User: The target is a PIN domain-containing protein from Katanobacteria: MDIFIDASAFIALWNADDTNHKAAITKSQTLVQENAQVFTSNIVVCEVLTVLSLRISKQKALEFGETVFDNGLNVVLIDEDLQHDSWEIFRKIAGKNVSFFDCTAFALMQSVDVKKVFSFDQDFKKQGFYLV

The starting minibinder is: RISRRARRIRRFYRRYRSVFGGSRTMGTLFFWATYALSQGDLREGIVLIEKHIRILARALKSGDLTPEQRRAIEELYREFRRLIRELEERLRR

Here is the predicted structure of the unmutated complex.
Amino acid sequence: MDIFIDASAFIALWNADDTNHKAAITKSQTLVQENAQVFTSNIVVCEVLTVLSLRISKQKALEFGETVFDNGLNVVLIDEDLQHDSWEIFRKIAGKNVSFFDCTAFALMQSVDVKKVFSFDQDFKKQGFYLV
Amino acid sequence: RISRRARRIRRFYRRYRSVFGGSRTMGTLFFWATYALSQGDLREGIVLIEKHIRILARALKSGDLTPEQRRAIEELYREFRRLIRELEERLRR
């Protein structure tokens, strides 16, 4: 069972002051108990590194990067084809608050037929994905 | 901060990643184990590393492994068992 992890979940996990921090830890423990396989994208990793560095500290961003880059987490590259698909989704979505970064996640999840996401962003639910 | 022991395990894991072809199950377990340790949750880290050890043990029993693959799995298995012992000692203190 594959579950996509978006930026909001990673930020909640790495920031003890995030309102979703405790919920994120509990959800991660549930995913482990269910033997869920997790993955993310290079775009999510870039966003999380930037947000942690700017909002928390460079040290917290480095801790995240060392965990993600060196630990065998499946990080899928958003290649040229996925970028094109993301653009088509972005053009069609009417909501002003859906970012292009979100569209890369939607495109990736669609391309690999994954319906489940570990996220605190309701836009995934609005797009027909299941928030775990 | 990531402990000196966690850095050692990451070096071993990186060295052997190509042998395993990027196994998603082992990668997922190691990711969560490292996260748990970074948060000071030694108990959860031990549980996750024990799950990882059981997968390595099954691979040694069931697979047609090349000699290189077998050596890699055995070495990683020993390193995780050493880490478990160290974590259990620290948990008791």
């Amino acid at each position: 069972m594959d579950i996509f992890i978006d930026a909001s979940a990673f930020i909640a996990l790495w920031n003890a002051d995030d309102t979703n921090h405790k919920a994120a830890i509990t959800k991660s423990q549930t995913l482990v108990q269910e033997n869920a396989q997790v993955f993310t994208s290079n775009i999510v990793v870039c966003e999380v590194l930037t947000v942690l560095s700017l909002r928390i500290s460079k040290q917290k961003a480095l801790e995240f990067g060392e965990t993600v880059f060196d630990n065998g987490l499946n990080v899928v590259l958003i290649d040229e084809d996925l970028q094109h698909d993301s653009w088509e989704i972005f053009r069609k979505i009417a909501g002003k608050n859906v970012s292009f970064f979100d569209c890369t996640a939607f495109a990736l999840m669609q391309s690999v037929d994954v319906k489940k996401v570990f996220s605190f962003d309701q836009d995934f639910k609005k797009q027909g994905f299941y928030l775990v | 901060r990531i402990s000196r022991r966690a850095r050692r395990i990451r070096r071993f894991y990186r060295r052997y990643r190509s042998v395993f072809g990027g196994s998603r199950t082992m990668g997922t377990l190691f990711f969560w184990a490292t996260y748990a340790l970074s948060q000071g949750d030694l108990r959860e880290g031990i549980v996750l590393i024990e799950k990882h050890i059981r997968i390595l043990a099954r691979a040694l029993k069931s697979g047609d492994l090349t000699p290189e693959q077998r050596r890699a799995i055995e070495e990683l298995y020993r390193e995780f068992r050493r880490l478990i012992r160290e974590l259990e000692e620290r948990l008791r203190r």

Where do they meet?

Reply: The binder's second helix lays Phe31, Trp32 and Tyr35 against a largely hydrophobic target surface that includes Phe10, Leu13, Trp14 and Val32. Its first helix reaches target Asp70 and Asn71, and its third meets target Val32 and Asn35. Nothing here is measured in a lab: the structures are computed, and each outcome is a prediction model's rating of the interface.

User: Taking the starting binder as the incumbent, what happens with glycine 27 to aspartate and leucine 48 to phenylalanine?

Reply: This candidate scores below the incumbent. Asp27, in the second helix, presses against target Gly72, which glycine only grazes, while Phe48, in the third, keeps leucine's contact with target Val32. Binder Arg14 loses its salt bridge to target Asp70. Crowding at position 27 is a possible cause.

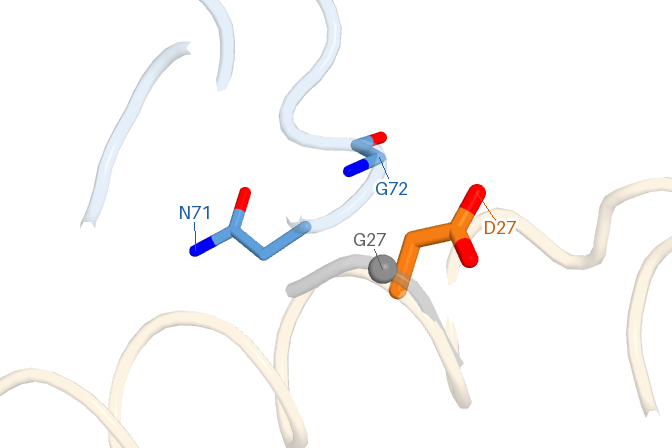
Glycine 27 to aspartate near target Asn71 and Gly72, with the old side chain gray, the new one orange and target residues blue. These views use one predicted model apiece and draw its polar contacts as dashes; the description keeps to bonds found in a majority of the models.

User: What about isoleucine 2 to histidine with tryptophan 32 to leucine?

Reply: Predicted binding is sharply reduced, and the model cannot place the binder reliably. Ile2 has no consistent target contact, whereas Trp32 spans target Ile5, Leu13, Ser28, Val32 and Val38. Leucine probably fills too little of that pocket.

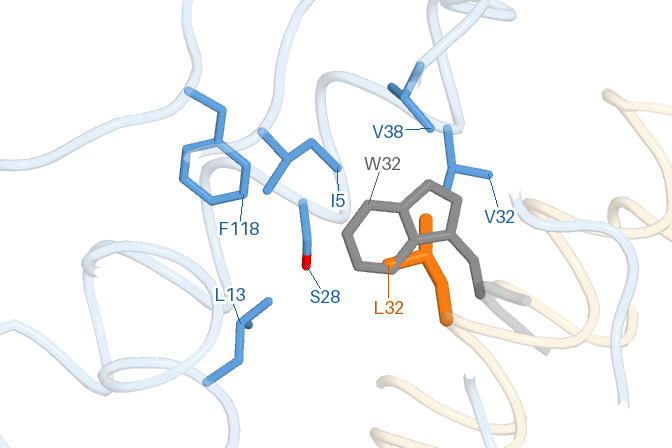
Tryptophan 32 to leucine among target Ile5, Leu13, Val32 and Val38.

User: And arginine 10 to tyrosine with phenylalanine 31 to leucine?

Reply: The modelled interface deteriorates badly, leaving no trustworthy placement. In the incumbent, Arg10 lies against target Asp70 and Asn71, and Phe31 nestles among target Phe10, Trp14, Thr67 and Leu73. Losing a ring from that aromatic cluster could be costly, though either substitution may contribute.

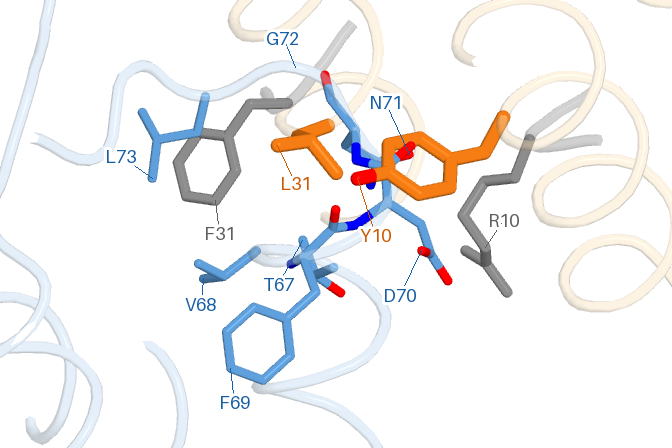
Phenylalanine 31 to leucine and arginine 10 to tyrosine, overlaid on the incumbent's pose near target Thr67, Asp70 and Leu73.

User: How does arginine 10 to methionine fare alongside tryptophan 32 to arginine?

Reply: It scores far below the incumbent, with no dependable binding arrangement. Methionine removes a positive charge beside target Asp70, and arginine brings one to Trp32's mostly nonpolar pocket, where burying it would likely be expensive.

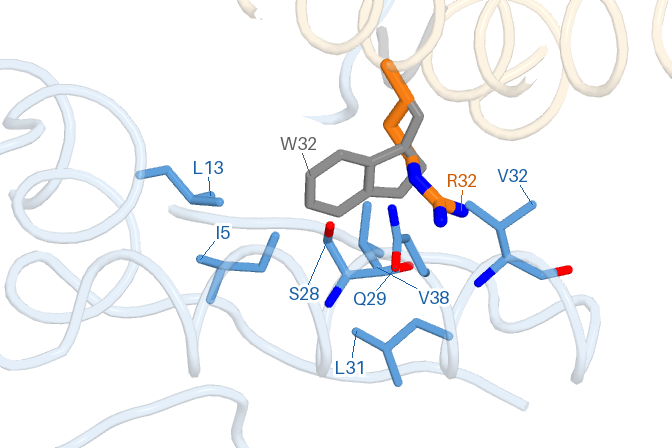
Tryptophan 32 to arginine, overlaid on the incumbent's pose near target Ile5, Leu13 and Val32.

User: Suppose we change arginine 14 to asparagine and threonine 28 to tyrosine?

Reply: The pair is predicted to weaken binding greatly. Asn14, in the first helix, hardly reaches target Asp70, so the salt bridge disappears. Thr28's hydrogen bond to the target's Val38 backbone gives way to one from Tyr28 to the Asn35 backbone, with the ring lying along target Asn35, Ala36 and Gln37. These contacts do not readily explain so large a drop.

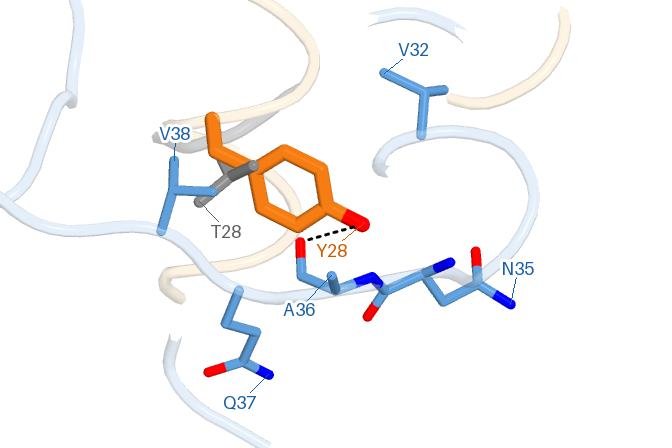
Threonine 28 to tyrosine beside target Asn35, Ala36, Gln37 and Val38.

User: What comes of arginine 24 to threonine with tryptophan 32 to threonine?

Reply: Predicted binding falls steeply, and the binder's position becomes uncertain. The incumbent's Arg24 forms a salt bridge with target Asp2, which threonine cannot replace. I suspect position 32 more, since every candidate so far without a ring there has fared similarly.

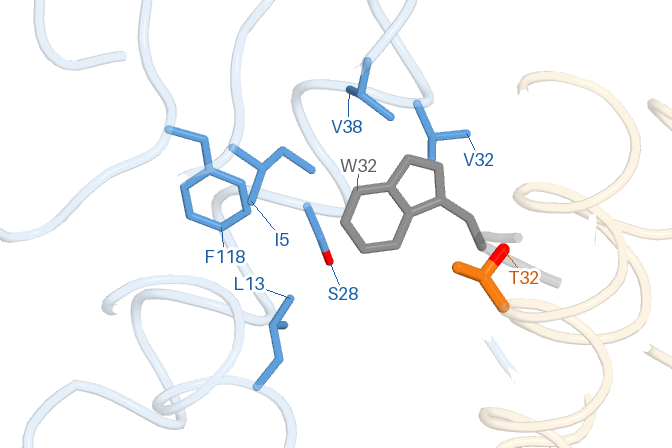
Tryptophan 32 to threonine, overlaid on the incumbent's pose near target Ile5, Leu13 and Val32.

User: How about arginine 14 to tyrosine and glycine 27 to asparagine?

Reply: The modelled interface deteriorates. Tyr14 gives up the salt bridge to target Asp70 and only brushes target Phe69. Asn27 leans on target Gly72, as aspartate does. Both candidates with a side chain at 27 lose ground, suggesting limited room, but both also lose that salt bridge.

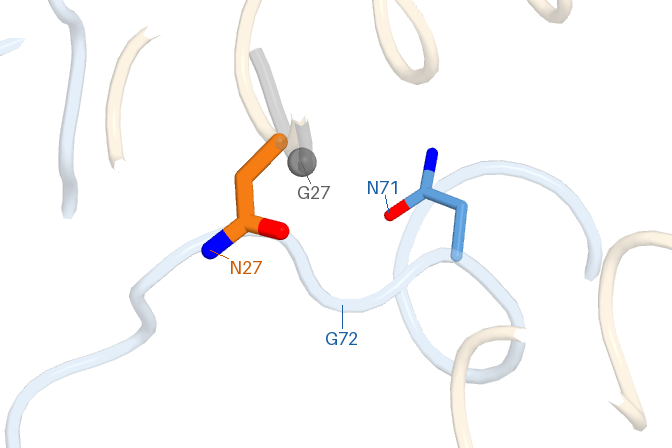
Glycine 27 to asparagine beside target Asn71 and Gly72.

User: What do tryptophan 32 to phenylalanine and tyrosine 35 to leucine do?

Reply: Together they reduce predicted binding. Phe32 retains target Ser28, Val32 and Val38 and adds Leu31, but misses Ile5 and Leu13. Leu35 still touches target Leu13 and Trp14, yet loses tyrosine's contact with Ile25 and its hydrogen bond to the Leu13 backbone. Binder Gln39 picks up both interactions, apparently without making up the loss.

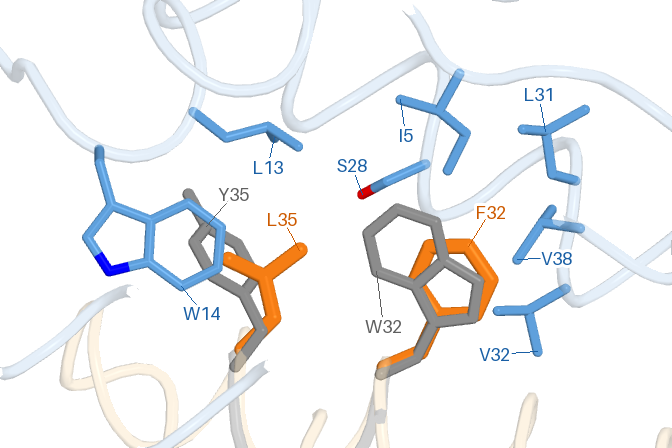
Tryptophan 32 to phenylalanine and tyrosine 35 to leucine near target Leu13, Trp14 and Val32.

User: And tryptophan 32 to phenylalanine with threonine 34 to aspartate?

Reply: Predicted binding is essentially unchanged, so the incumbent stays. Phe32 again holds target Ser28, Val32 and Val38, while Asp34 touches target Thr67 as threonine does. A smaller aromatic ring seems tolerable at 32, although aspartate could be masking a cost.

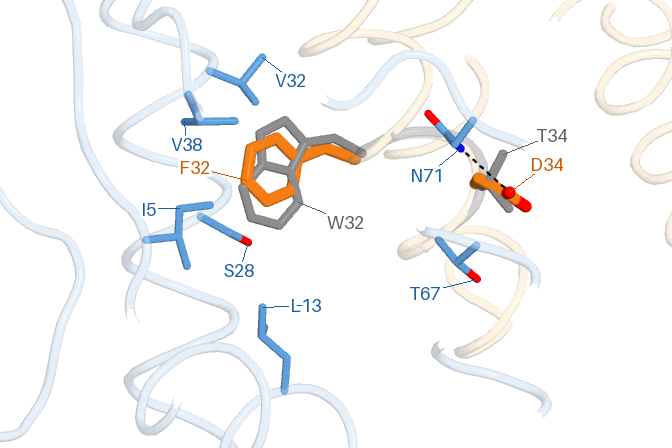
Tryptophan 32 to phenylalanine and threonine 34 to aspartate near target Val32, Val38 and Thr67.

User: What follows from phenylalanine 30 to leucine plus phenylalanine 31 to lysine?

Reply: This candidate scores far below the incumbent and has no credible docked position. Phe30 rests against only target Asn71, whereas Phe31 occupies the hydrophobic cluster around target Trp14 and Leu73. Lysine's charge probably suits that cluster poorly.

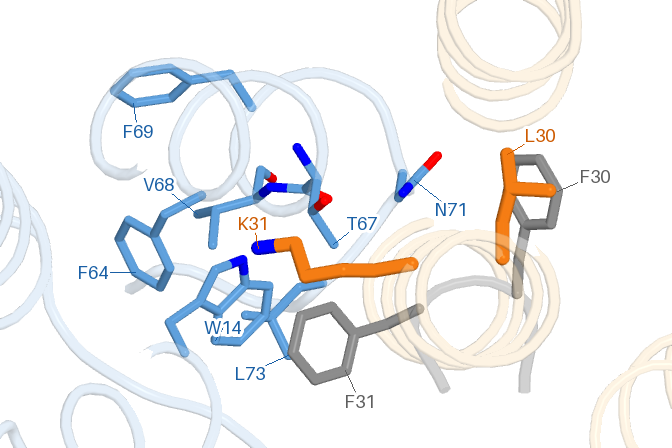
Phenylalanine 31 to lysine and phenylalanine 30 to leucine, overlaid on the incumbent's pose near target Trp14, Asn71 and Leu73.

User: What about phenylalanine 30 to proline and lysine 51 to serine?

Reply: These are predicted to weaken binding. Pro30 scarcely reaches target Asn71 and may distort the second helix. Ser51, in the third, loses lysine's hydrogen bonds to target Asn35 and the Val32 backbone, and binder Leu48 also leaves target Val32. Either substitution could be responsible.

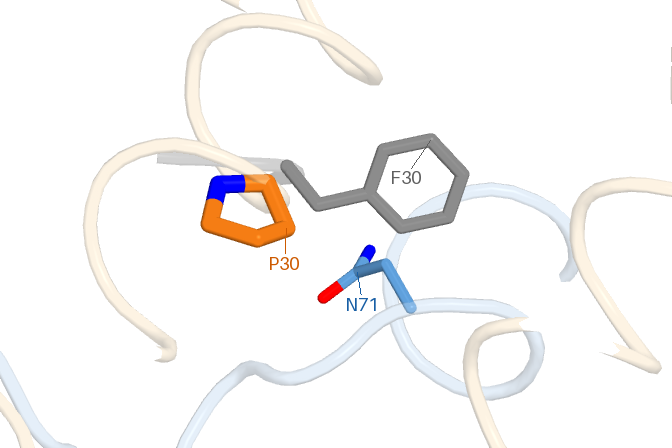
Phenylalanine 30 to proline beside target Asn71.

User: How do threonine 25 to proline and phenylalanine 31 to valine compare?

Reply: The modelled interface deteriorates severely, and no placement is convincing. Proline cannot supply Thr25's hydrogen bond to target Gln37, and valine has much less reach than Phe31. Every replacement at 31 so far accompanies a large loss, suggesting the ring matters, though none is tested alone.

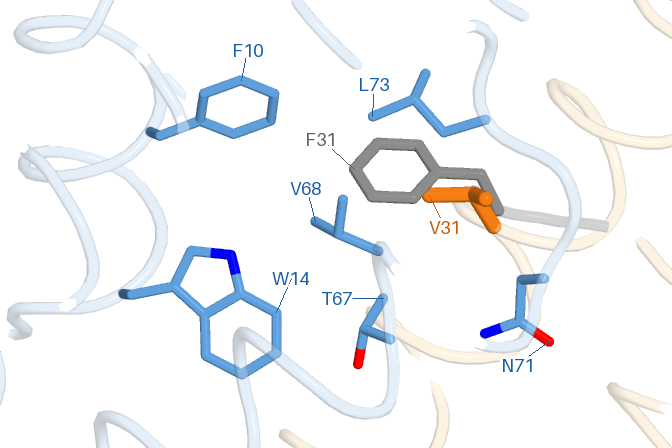
Phenylalanine 31 to valine among target Phe10, Trp14, Thr67 and Leu73.

User: And tyrosine 13 to phenylalanine with arginine 14 to glutamine?

Reply: The candidate scores about level with the incumbent, which remains. Phe13 settles against target Gly72, where tyrosine has no consistent contact, and Gln14 lets go of target Asp70. That salt bridge therefore looks dispensable here, which casts doubt on it as the cause of earlier losses.

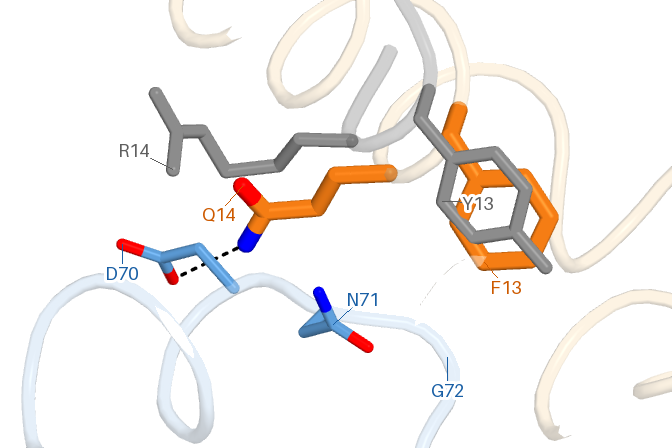
Tyrosine 13 to phenylalanine and arginine 14 to glutamine near target Asp70, Asn71 and Gly72.

User: What happens with tyrosine 13 to leucine and tyrosine 35 to leucine?

Reply: Predicted binding is reduced. Position 13 has no lasting target contact before or after. Leu35 again loses target Ile25 and the hydrogen bond to the Leu13 backbone, and binder Thr28 again loses its bond to target Val38. The repetition suggests that tyrosine's length and hydroxyl are useful at 35.

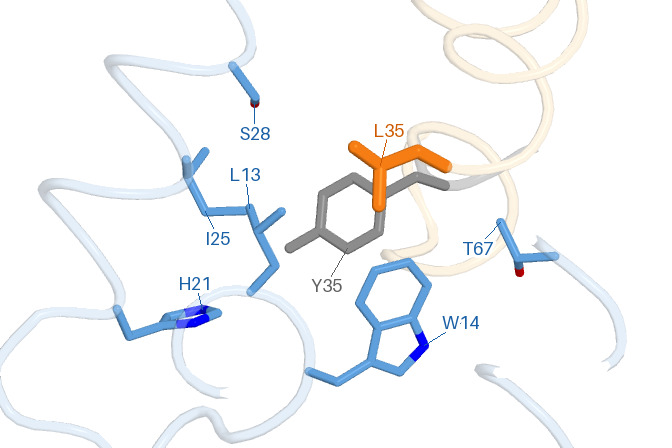
Tyrosine 35 to leucine near target Leu13, Trp14 and Ile25.

User: How about arginine 24 to glutamine with threonine 34 to aspartate?

Reply: The modelled interface improves, and this candidate becomes the incumbent. Position 24 trades its salt bridge with target Asp2 for contact with target Gln37. Asp34 keeps target Thr67 and adds a hydrogen bond to target Asn71, whose amide suits a carboxylate partner. That bond may help, but it is absent in the earlier Asp34 candidate, and neither substitution can claim the gain alone.

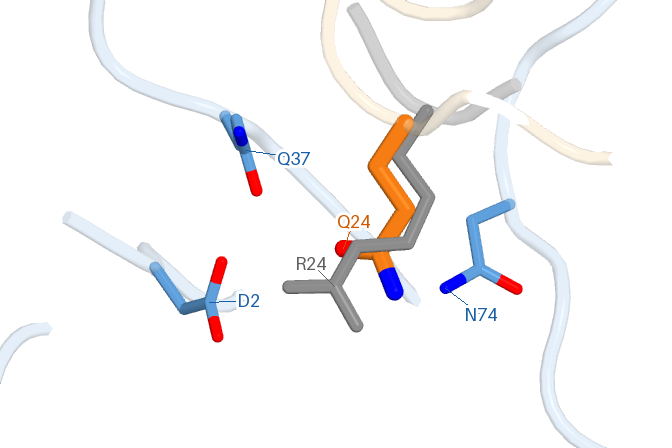
Arginine 24 to glutamine near target Asp2, Gln37 and Asn74.

User: Building on that, what do phenylalanine 30 to alanine and serine 38 to arginine do?

Reply: They are predicted to strengthen binding, and both carry forward. Ala30 sits against target Asn71, which Phe30 only skims in the incumbent. Ser38 has no regular target contact, but Arg38 reaches from the second helix to touch target Glu63, form a salt bridge with Glu66 and hydrogen bond to Thr67. Binder Arg10 also gains a salt bridge to target Asp70. Matching this acidic patch plausibly helps, though alanine may contribute.

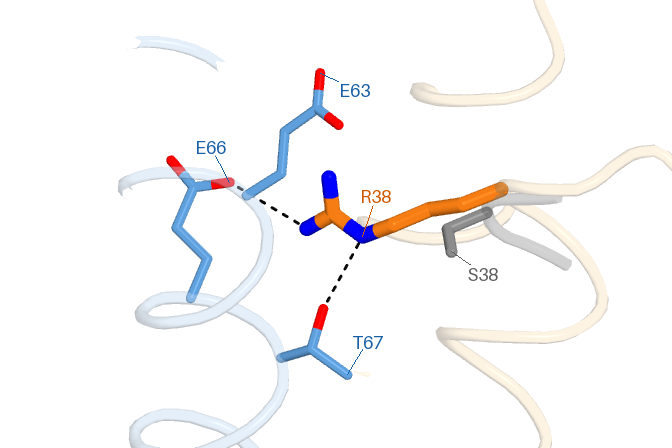
Serine 38 to arginine beside target Glu63, Glu66 and Thr67.

User: Which design is best overall?

Reply: The one combining Gln24, Ala30, Asp34 and Arg38 scores far above the start, with a confidently predicted interface. Its sequence is: RISRRARRIRRFYRRYRSVFGGSQTMGTLAFWADYALRQGDLREGIVLIEKHIRILARALKSGDLTPEQRRAIEELYREFRRLIRELEERLRR

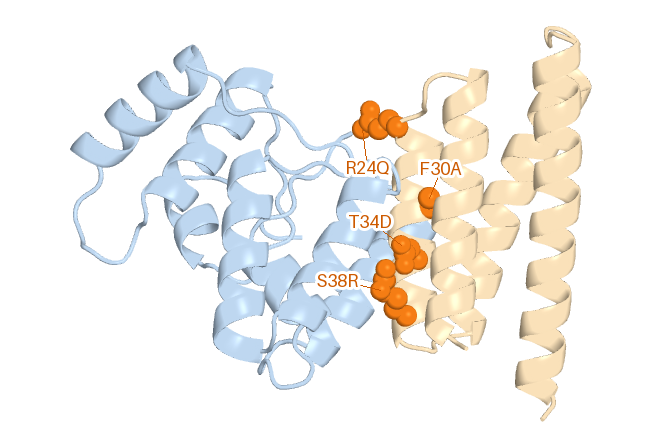
The final complex, with the target pale blue, the binder pale orange and side chains that differ from the start as orange spheres.

User: What does this target want from a binder?

Reply: The predictions favor an aromatic core on the binder's second helix. That means phenylalanine at 31 against target Phe10, Trp14 and Leu73, tryptophan or possibly phenylalanine at 32 against target Val32, and tyrosine at 35 bonding to the target's Leu13 backbone.

Around that core, they favor polar partners: binder Asp34 for target Asn71, and binder Arg38 and Arg10 for the acidic stretch from target Glu63 to Asp70. The best design also retains Thr25 and Lys51, which hydrogen bond to target Gln37 and Asn35. Alanine suffices at binder position 30, and the salt bridges from 14 and 24 appear optional.

They disfavor aliphatic, small polar or charged replacements at binder positions 31 and 32, leucine at 35 and, more tentatively, side chains at 27, tyrosine at 28 and proline at 25 or 30. Because the substitutions all come in pairs, each preference remains an inference.